Researcher: How can a small protein grip a surface where greasy side chains lie among acidic groups and exposed loop backbone? Covering the first can pay, but burying the others without polar partners is costly. That is the problem at this site on the cellulose biosynthesis protein BcsD from Salinicola lusitanus.

The target sequence is MKSIDEHDRLSLDYFTRRHCSRQWRTFLKVLASEMQSSAGKEESARFMRHVGRHLASEYPLDAPATLGDLEAQINARLDSMDWGWCTLNASDDHLAIEHVAYPVAVDTVEDPVAGEAWTRTISALLEGLYKHWLDGEGGDAPIAYRHGEPGRYLAFRYGGS

The starting minibinder, 63 residues long, is MRLSLLERIAVLQRHFAARGNREAVREYPLRPEGMTPEQRREFAEAYAEYADGDDPADYPLLR

Computed backbone of the complex, before any changes:
Amino acid sequence: MKSIDEHDRLSLDYFTRRHCSRQWRTFLKVLASEMQSSAGKEESARFMRHVGRHLASEYPLDAPATLGDLEAQINARLDSMDWGWCTLNASDDHLAIEHVAYPVAVDTVEDPVAGEAWTRTISALLEGLYKHWLDGEGGDAPIAYRHGEPGRYLAFRYGGS
Amino acid sequence: MRLSLLERIAVLQRHFAARGNREAVREYPLRPEGMTPEQRREFAEAYAEYADGDDPADYPLLR
Repeated sequence: MKSIDEHDRLSLDYFTRRHCSRQWRTFLKVLASEMQSSAGKEESARFMRHVGRHLASEYPLDAPATLGDLEAQINARLDSMDWGWCTLNASDDHLAIEHVAYPVAVDTVEDPVAGEAWTRTISALLEGLYKHWLDGEGGDAPIAYRHGEPGRYLAFRYGGS
Repeated sequence: MRLSLLERIAVLQRHFAARGNREAVREYPLRPEGMTPEQRREFAEAYAEYADGDDPADYPLLR
């Protein structure tokens, strides 16, 4: 019999993997793979960061007053897109961003190669998205995807080394 | 000298951590325009502690 923690994990896995509309899921999977095979990983990431910056411009923030308000406003925009939510954690030299329940175009367990290509694609897009929002609040700092659990969350660092 | 978003957060993070109140950072005004006169003085004190008490080279956000 599975433990309560395992049942919660399996439930989260199920919903996270369904957080991308069937109408677009296969299209996005194929698009991510074709961009990387045609232009390579670095060029594809650069392009997707550009797309993310422009996507953020369609969802402008409204002069957040505090770090808590900034997080709440970002989460309101993500919620309107059905793109999950984030947490922002201040550190001495950077802002740590954890993004949960991001869109999953391909099941990494069933297709690890396509799953890694999708992770590279969506993480680059999210880098551009967060960088645009945070630069707009006066950050003007580099962003990088740091780590994640495919299908569950992605962690980024804004600022620092 | 004008501080970036991350520099402001770093100043506040260190100030409130030293006073056992890290949670205050989340609700502190990010913009000078949103600060009360008391908060402007508090931030000025926080910045003075930050700059005087540490090597600026260890805080790349303040370059």

Modeller: Every structure and binding effect here is computed, and none is measured. The binder's first helix rests L5 against target E137, G138 and G139, L6 against target H94 and Y158, and Q13 against target S91. Binder R26, in the second helix, and L30 and R31, in the following loop, meet the target's stretch from A63 to E71. Each variant is compared with the parent sequence, meaning the best design so far.

Researcher: Does R31->V in the binder damage the interface?

Modeller: Yes, predicted binding suffers badly. R31 lies against target A63 and forms a salt bridge with target E137. With valine, the binder has no reliable placement at all. A short, uncharged side chain cannot replace that bridge, which may explain the loss.

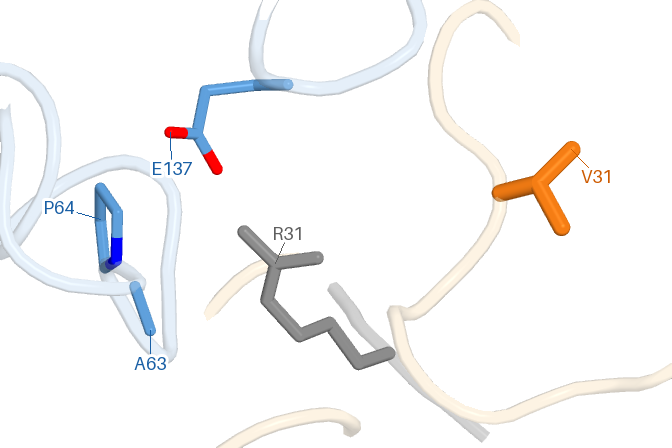
R31->V overlaid on the parent pose near target A63, P64 and E137, with the old side chain gray, the new one orange and target residues blue. Throughout, dashed lines are the polar contacts of just the one model drawn; only those that persist from model to model count as bonds in the text.

Researcher: What would you anticipate from S4->A/Y59->L?

Modeller: Essentially no change in predicted binding. Binder S4 grazes target G138 and G139, and alanine still grazes G138. Position 59 makes no lasting contact with either side chain. Binder L5 slips off target E137 at no apparent cost, and the parent sequence stays.

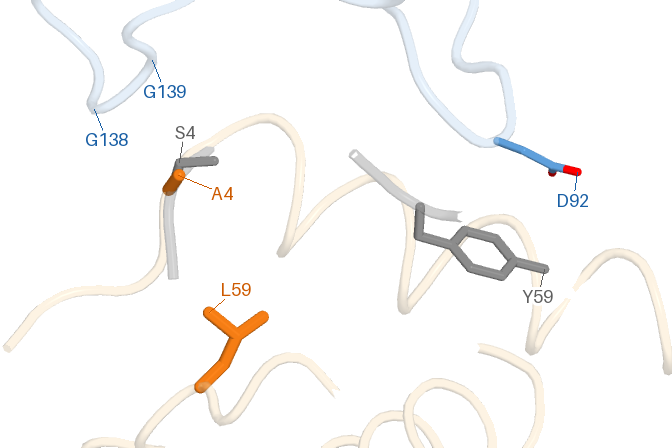
S4->A/Y59->L, with target D92, G138 and G139.

Researcher: Verdict on L6->R?

Modeller: Strongly detrimental, by prediction. Binder L6 sits against the rings of target H94 and Y158, and with arginine there is no dependable pose. Presumably this spot suits a compact nonpolar group better than a long, charged one that is costly to strip of water.

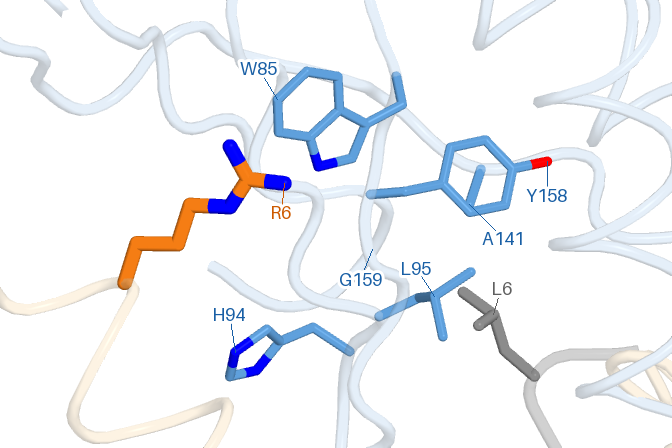
L6->R overlaid on the parent pose, with target H94, L95 and Y158.

Researcher: Up, down or flat for L6->I/V11->I?

Modeller: Up, in the prediction. Binder I6 meets target H94 and Y158 just as leucine does, and position 11 stays clear of the target before and after. The contacts don't explain the gain, and neither change can take the credit alone. This variant becomes the parent sequence.

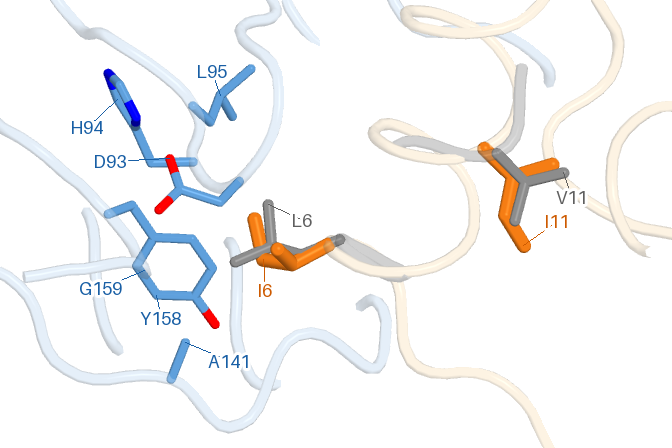
L6->I/V11->I, with target H94, L95 and Y158.

Researcher: If the parent sequence acquires P29->K/R31->K, which way does binding move?

Modeller: Most likely far downward. In the current parent, R31 hydrogen-bonds to the backbone of target P64 and pairs with target E137. Lysine does neither and lies against target T66 instead, while position 29 loses its light touch on target A65 and T66. The pose shifts, and binder L5 loses its backbone hydrogen bond to target G138. Positive charge alone seems unable to replace arginine's reach and branched hydrogen-bonding tip, though losing the rigid proline may also matter.

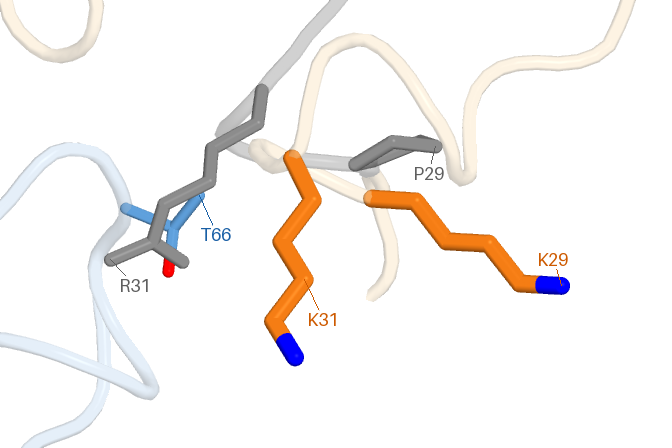
P29->K/R31->K beside target T66, with the parent binder overlaid on the new pose.

Researcher: With Q13->L/L30->F, does the binder become less sticky?

Modeller: Yes, it is expected to be much less sticky. Binder Q13 rests against target A90 and S91, while L30 covers target A65 and T66 and shares a backbone hydrogen bond with A65. The variant finds no convincing pose. Either the missing amide or the added ring could upset the fit.

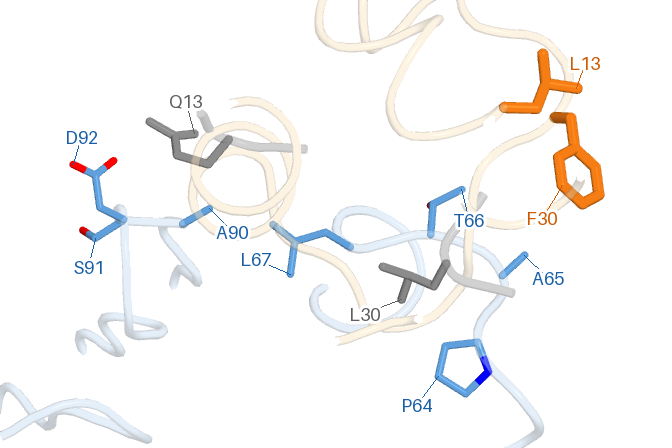
Q13->L/L30->F overlaid on the parent pose, with target A65, T66, A90 and S91.

Researcher: Does Y28->I harm the interface?

Modeller: Yes, modelled binding falls sharply. Binder Y28 only skims target A65, T66 and L67. With isoleucine, the backbone hydrogen bond to L67 passes from binder R26 to position 28, and binder L30 gains contact with target L67 and L70. New contacts evidently need not mean a better design. The tyrosine may help hold the binder's loop in shape.

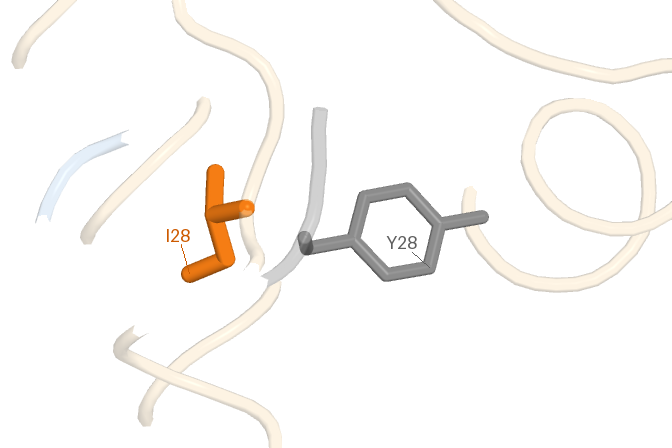
Y28->I, with no target residue near enough to be drawn.

Researcher: What do you expect from R14->S/L30->A?

Modeller: A steep predicted decline. Binder R14 only brushes target D92, whereas L30 lies firmly against target A65 and T66. The variant cannot be placed with any certainty. Alanine removes most of that nonpolar cover, making it a plausible culprit, but serine also takes a positive charge away from an acidic loop.

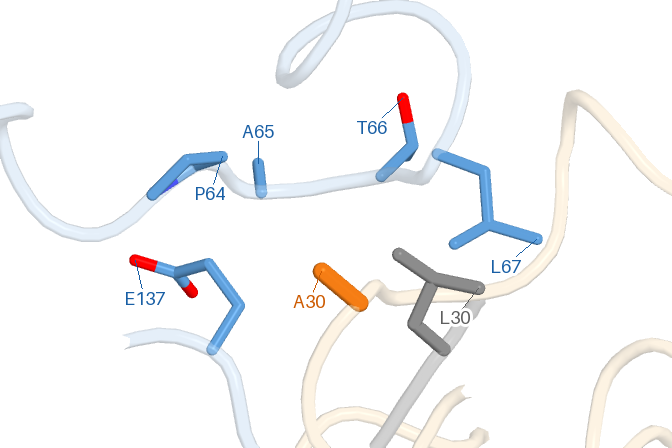
The L30->A change, with target A65, T66 and L67.

Researcher: Your verdict on I6->M/L30->E?

Modeller: Predicted to be very detrimental. Binder I6 contacts target H94 and Y158, L30 contacts target A65 and T66, and no trustworthy pose survives their replacement. Methionine is more flexible, and glutamate brings charge to a spot that leucine covers with hydrocarbon. Phenylalanine, alanine and glutamate at 30 all appear in large losses, suggesting leucine fits well, although each comes with another change.

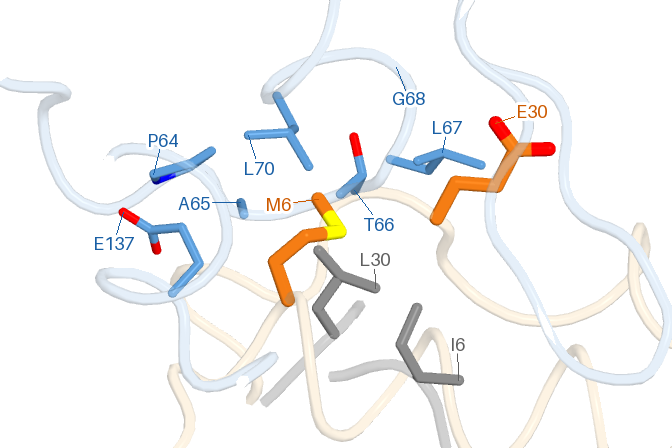
I6->M/L30->E overlaid on the parent pose, with target A65, T66, L67 and E137.

Researcher: Is R26->K up, down or flat?

Modeller: Flat, as modelled. Binder R26 uses its backbone to hydrogen-bond with target T66, L67 and G68. It also bonds to the backbone of target L88 and forms a salt bridge with target E71. Lysine keeps all of this and leans against L67, so it seems an adequate substitute here. The parent sequence keeps arginine.

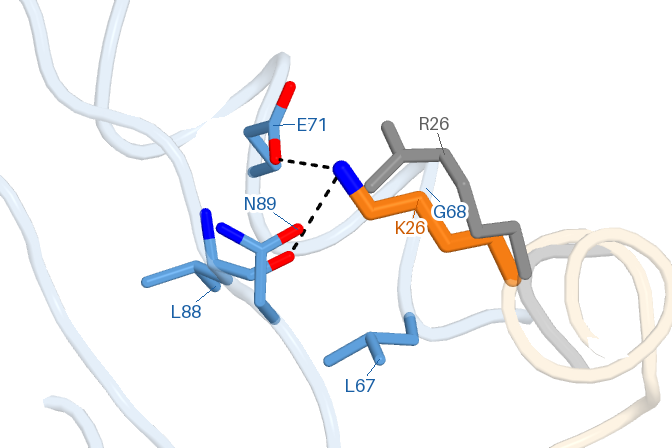
R26->K, with target L67, G68, E71 and L88.

Researcher: Suppose the parent sequence gains A10->V. Where does binding go?

Modeller: Upward, most likely. Binder A10 hardly reaches target S91 and D92, but valine settles against D92 and D93. Nearby, binder I6 gains contact with target L95, and binder R14 with D92. The extra bulk appears to fill a gap and seat the first helix more snugly, even beside acidic residues. This variant is the new parent sequence.

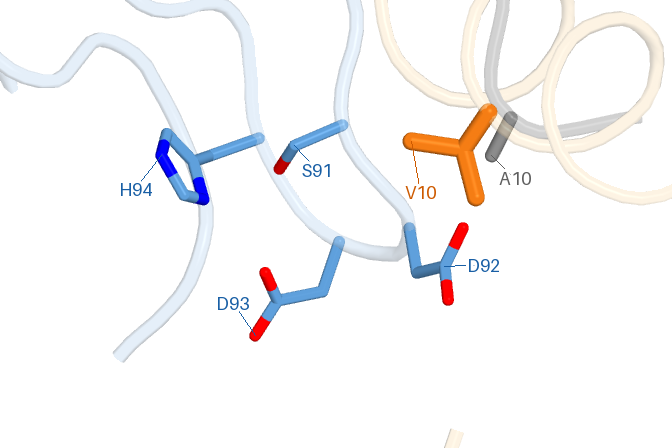
A10->V, with target S91, D92, D93 and H94.

Researcher: Does S4->T make the binder less sticky?

Modeller: No, it is predicted to be about equally sticky. Threonine grazes target G138 and G139 as serine does. Alanine is tolerated too, so this edge position seems indifferent among these small residues. S4 stays.

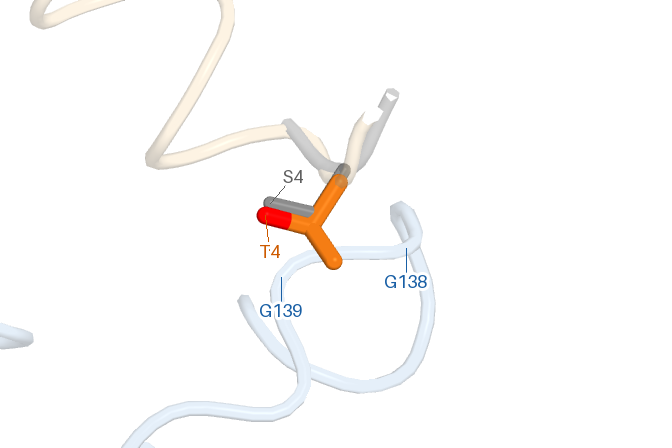
S4->T, with target G138 and G139.

Researcher: Would R14->M/E27->Y damage the interface?

Modeller: Yes, binding likely suffers heavily. Binder R14 now lies against target D92 and hydrogen-bonds to its backbone. Methionine cannot donate that bond and loses touch. At 27, glutamate skims target T66 and G68, and tyrosine only T66. Target L67 trades its backbone bond with binder R26 for one with Y28 and picks up binder I9 and L30, while I6 leaves target L95. Either change could drive this rearrangement.

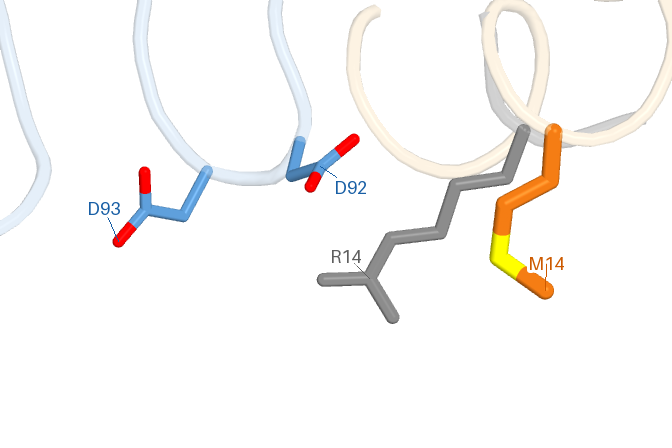
The R14->M change, with target D92 and D93.

Researcher: What outcome would you anticipate for R26->Y?

Modeller: Essentially no predicted change. Tyrosine gives up the salt bridge to target E71 and the backbone bond to L67, but retains hydrogen bonds to target T66, G68 and L88. It also lies along L67, G68 and L88 and hydrogen-bonds to target N89. Those additions seem to compensate, so positive charge is not essential here. The parent sequence is unchanged.

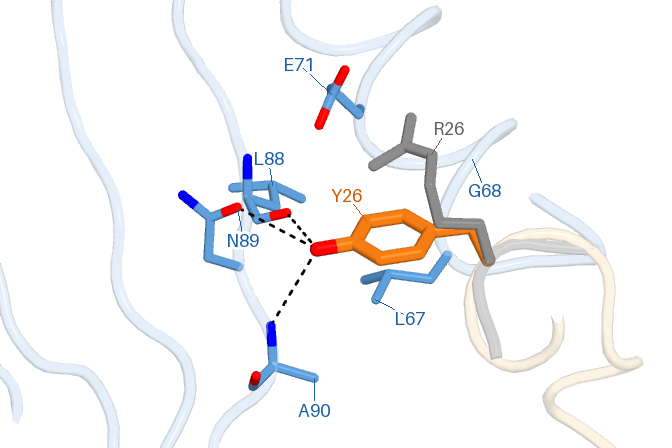
R26->Y, with target L67, G68, E71, L88 and N89.

Researcher: And the verdict on E7->D/V10->A?

Modeller: Detrimental, according to the prediction. Binder position 7 has no persistent contact either way. Alanine at 10 withdraws from target D92 and D93 to a faint touch on S91 and D92. Binder I6 loses target L95, and L5 no longer rests against target E137 and G138. This mirrors the gain from A10->V, so losing valine is the likelier cause.

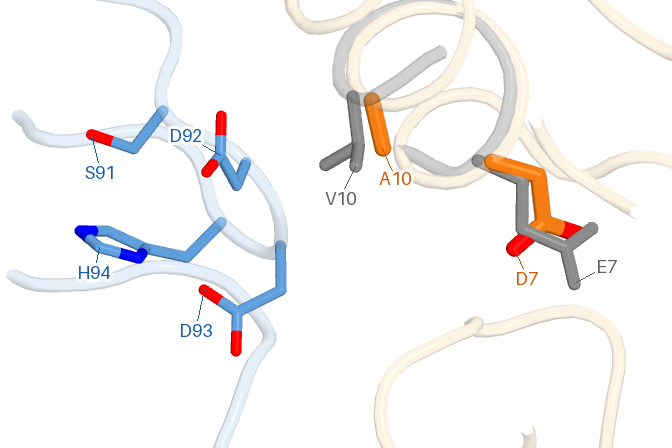
E7->D/V10->A, with target S91, D92, D93 and H94.

Researcher: Up, down or flat with E27->V?

Modeller: Far down, as computed. Binder E27 only brushes target T66 and G68, and valine still brushes T66. Yet the pose shifts: binder I9 leaves target A90, Q13 leaves target S91, and R14 loses its bond to the D92 backbone. The local contacts don't explain this. Since the tyrosine variant also fares badly, glutamate may support the binder's own shape or suit a position exposed to water.

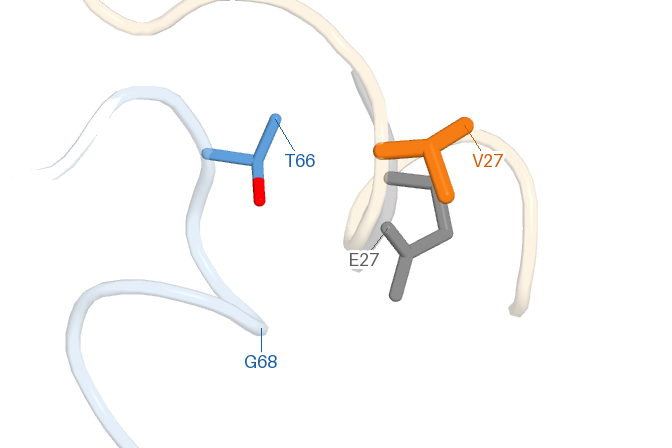
E27->V, with target T66 and G68.

Researcher: If the parent sequence takes on R63->K, which direction does binding move?

Modeller: Probably nowhere. The binder's terminal residue stays off the target with either side chain, and its charge is conserved. Binder R31 gains a hydrogen bond to the backbone of target E137 without any predicted benefit, so R63 stays.

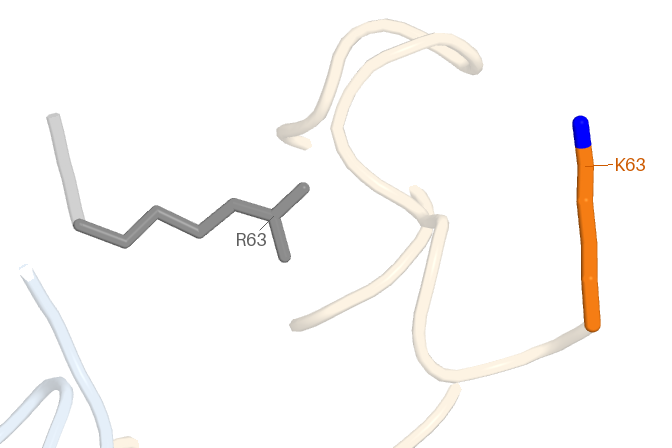
R63->K with the parent binder overlaid on the new pose, and no target residue near enough to be drawn.

Researcher: Is the binder less sticky with I6->V?

Modeller: No, expected stickiness is about the same. Binder I6 contacts target H94 and L95, whereas valine contacts target Y158. Binder I9 takes over L95 and V10 takes over H94, while L5 eases off target G138. Neighbours on the helix seem to cover for the smaller side chain. The parent sequence keeps isoleucine.

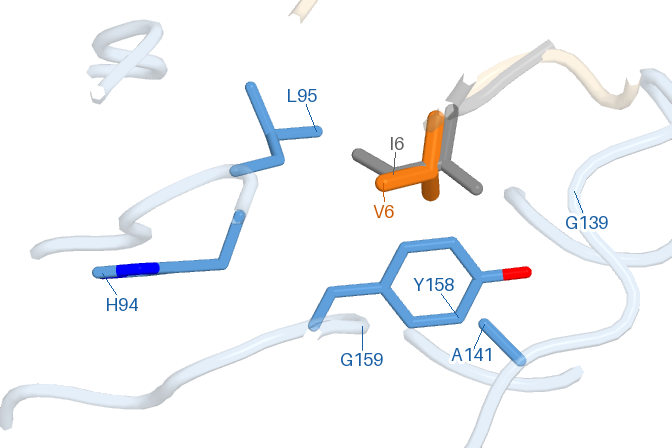
I6->V, with target H94, L95 and Y158.

Researcher: Does F16->L/R26->D hurt the interface?

Modeller: Yes, predicted binding drops a long way. Aspartate at 26 keeps the backbone bonds to target T66 and G68 but loses the links to L67, E71 and L88. Binder I6 leaves target H94 and R31 loses its bond to target P64, although L30 gains contact with P64 and L67. Unlike lysine or tyrosine, aspartate is short and may repel E71. Position 16 is away from the target in both forms, but an effect on the fold cannot be excluded.

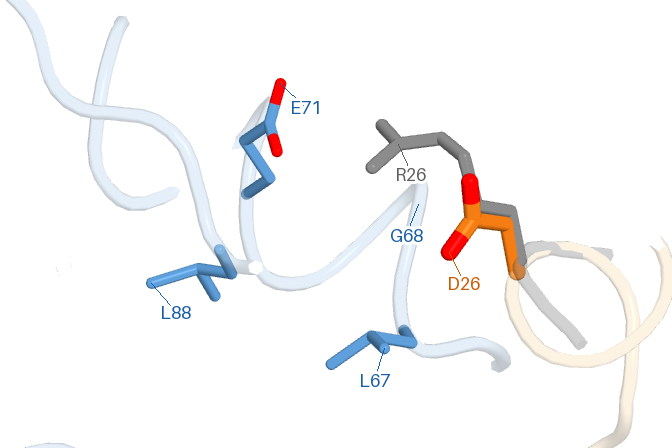
The R26->D change, with target L67, G68, E71 and L88.

Researcher: Which design comes out best, and what does this target want?

Modeller: The best carries L6->I/A10->V/V11->I. It has a confidently modelled interface and is predicted to bind far better than the start.

Its sequence is MRLSLIERIVILQRHFAARGNREAVREYPLRPEGMTPEQRREFAEAYAEYADGDDPADYPLLR

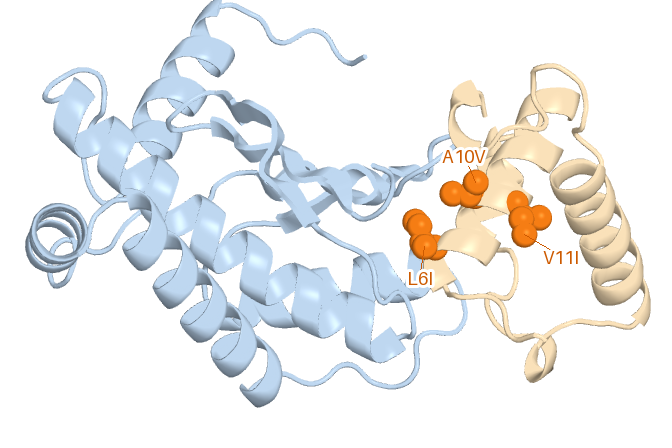
The whole final complex, with the target pale blue, the binder pale orange and side chains that differ from the start as orange spheres.

Modeller: Along the binder's first helix, the predictions favor compact nonpolar side chains: isoleucine or valine at 6, by target H94, L95 and Y158, and valine over alanine at 10, against target D92 and D93. Binder L5 and I9 extend this face, though neither is varied. Q13 and R14 meet the target's A90 to D92 stretch and look worth keeping, on the evidence of paired changes.

At the other patch, the predictions favor a long side chain at binder position 26 that can hydrogen-bond to the backbone of target L88, whether arginine, lysine or tyrosine. They also favor leucine at 30 over target A65 and T66, and arginine at 31 reaching target P64 and E137. Binder positions 4, 59 and 63 tolerate the changes tried.

They argue against arginine at 6 and valine or lysine at 31, and, less directly, against acidic residues at 26 or 30. They also warn against treating light contact as freedom to substitute: binder E27 and Y28 scarcely meet the target, yet replacing either brings a large predicted loss.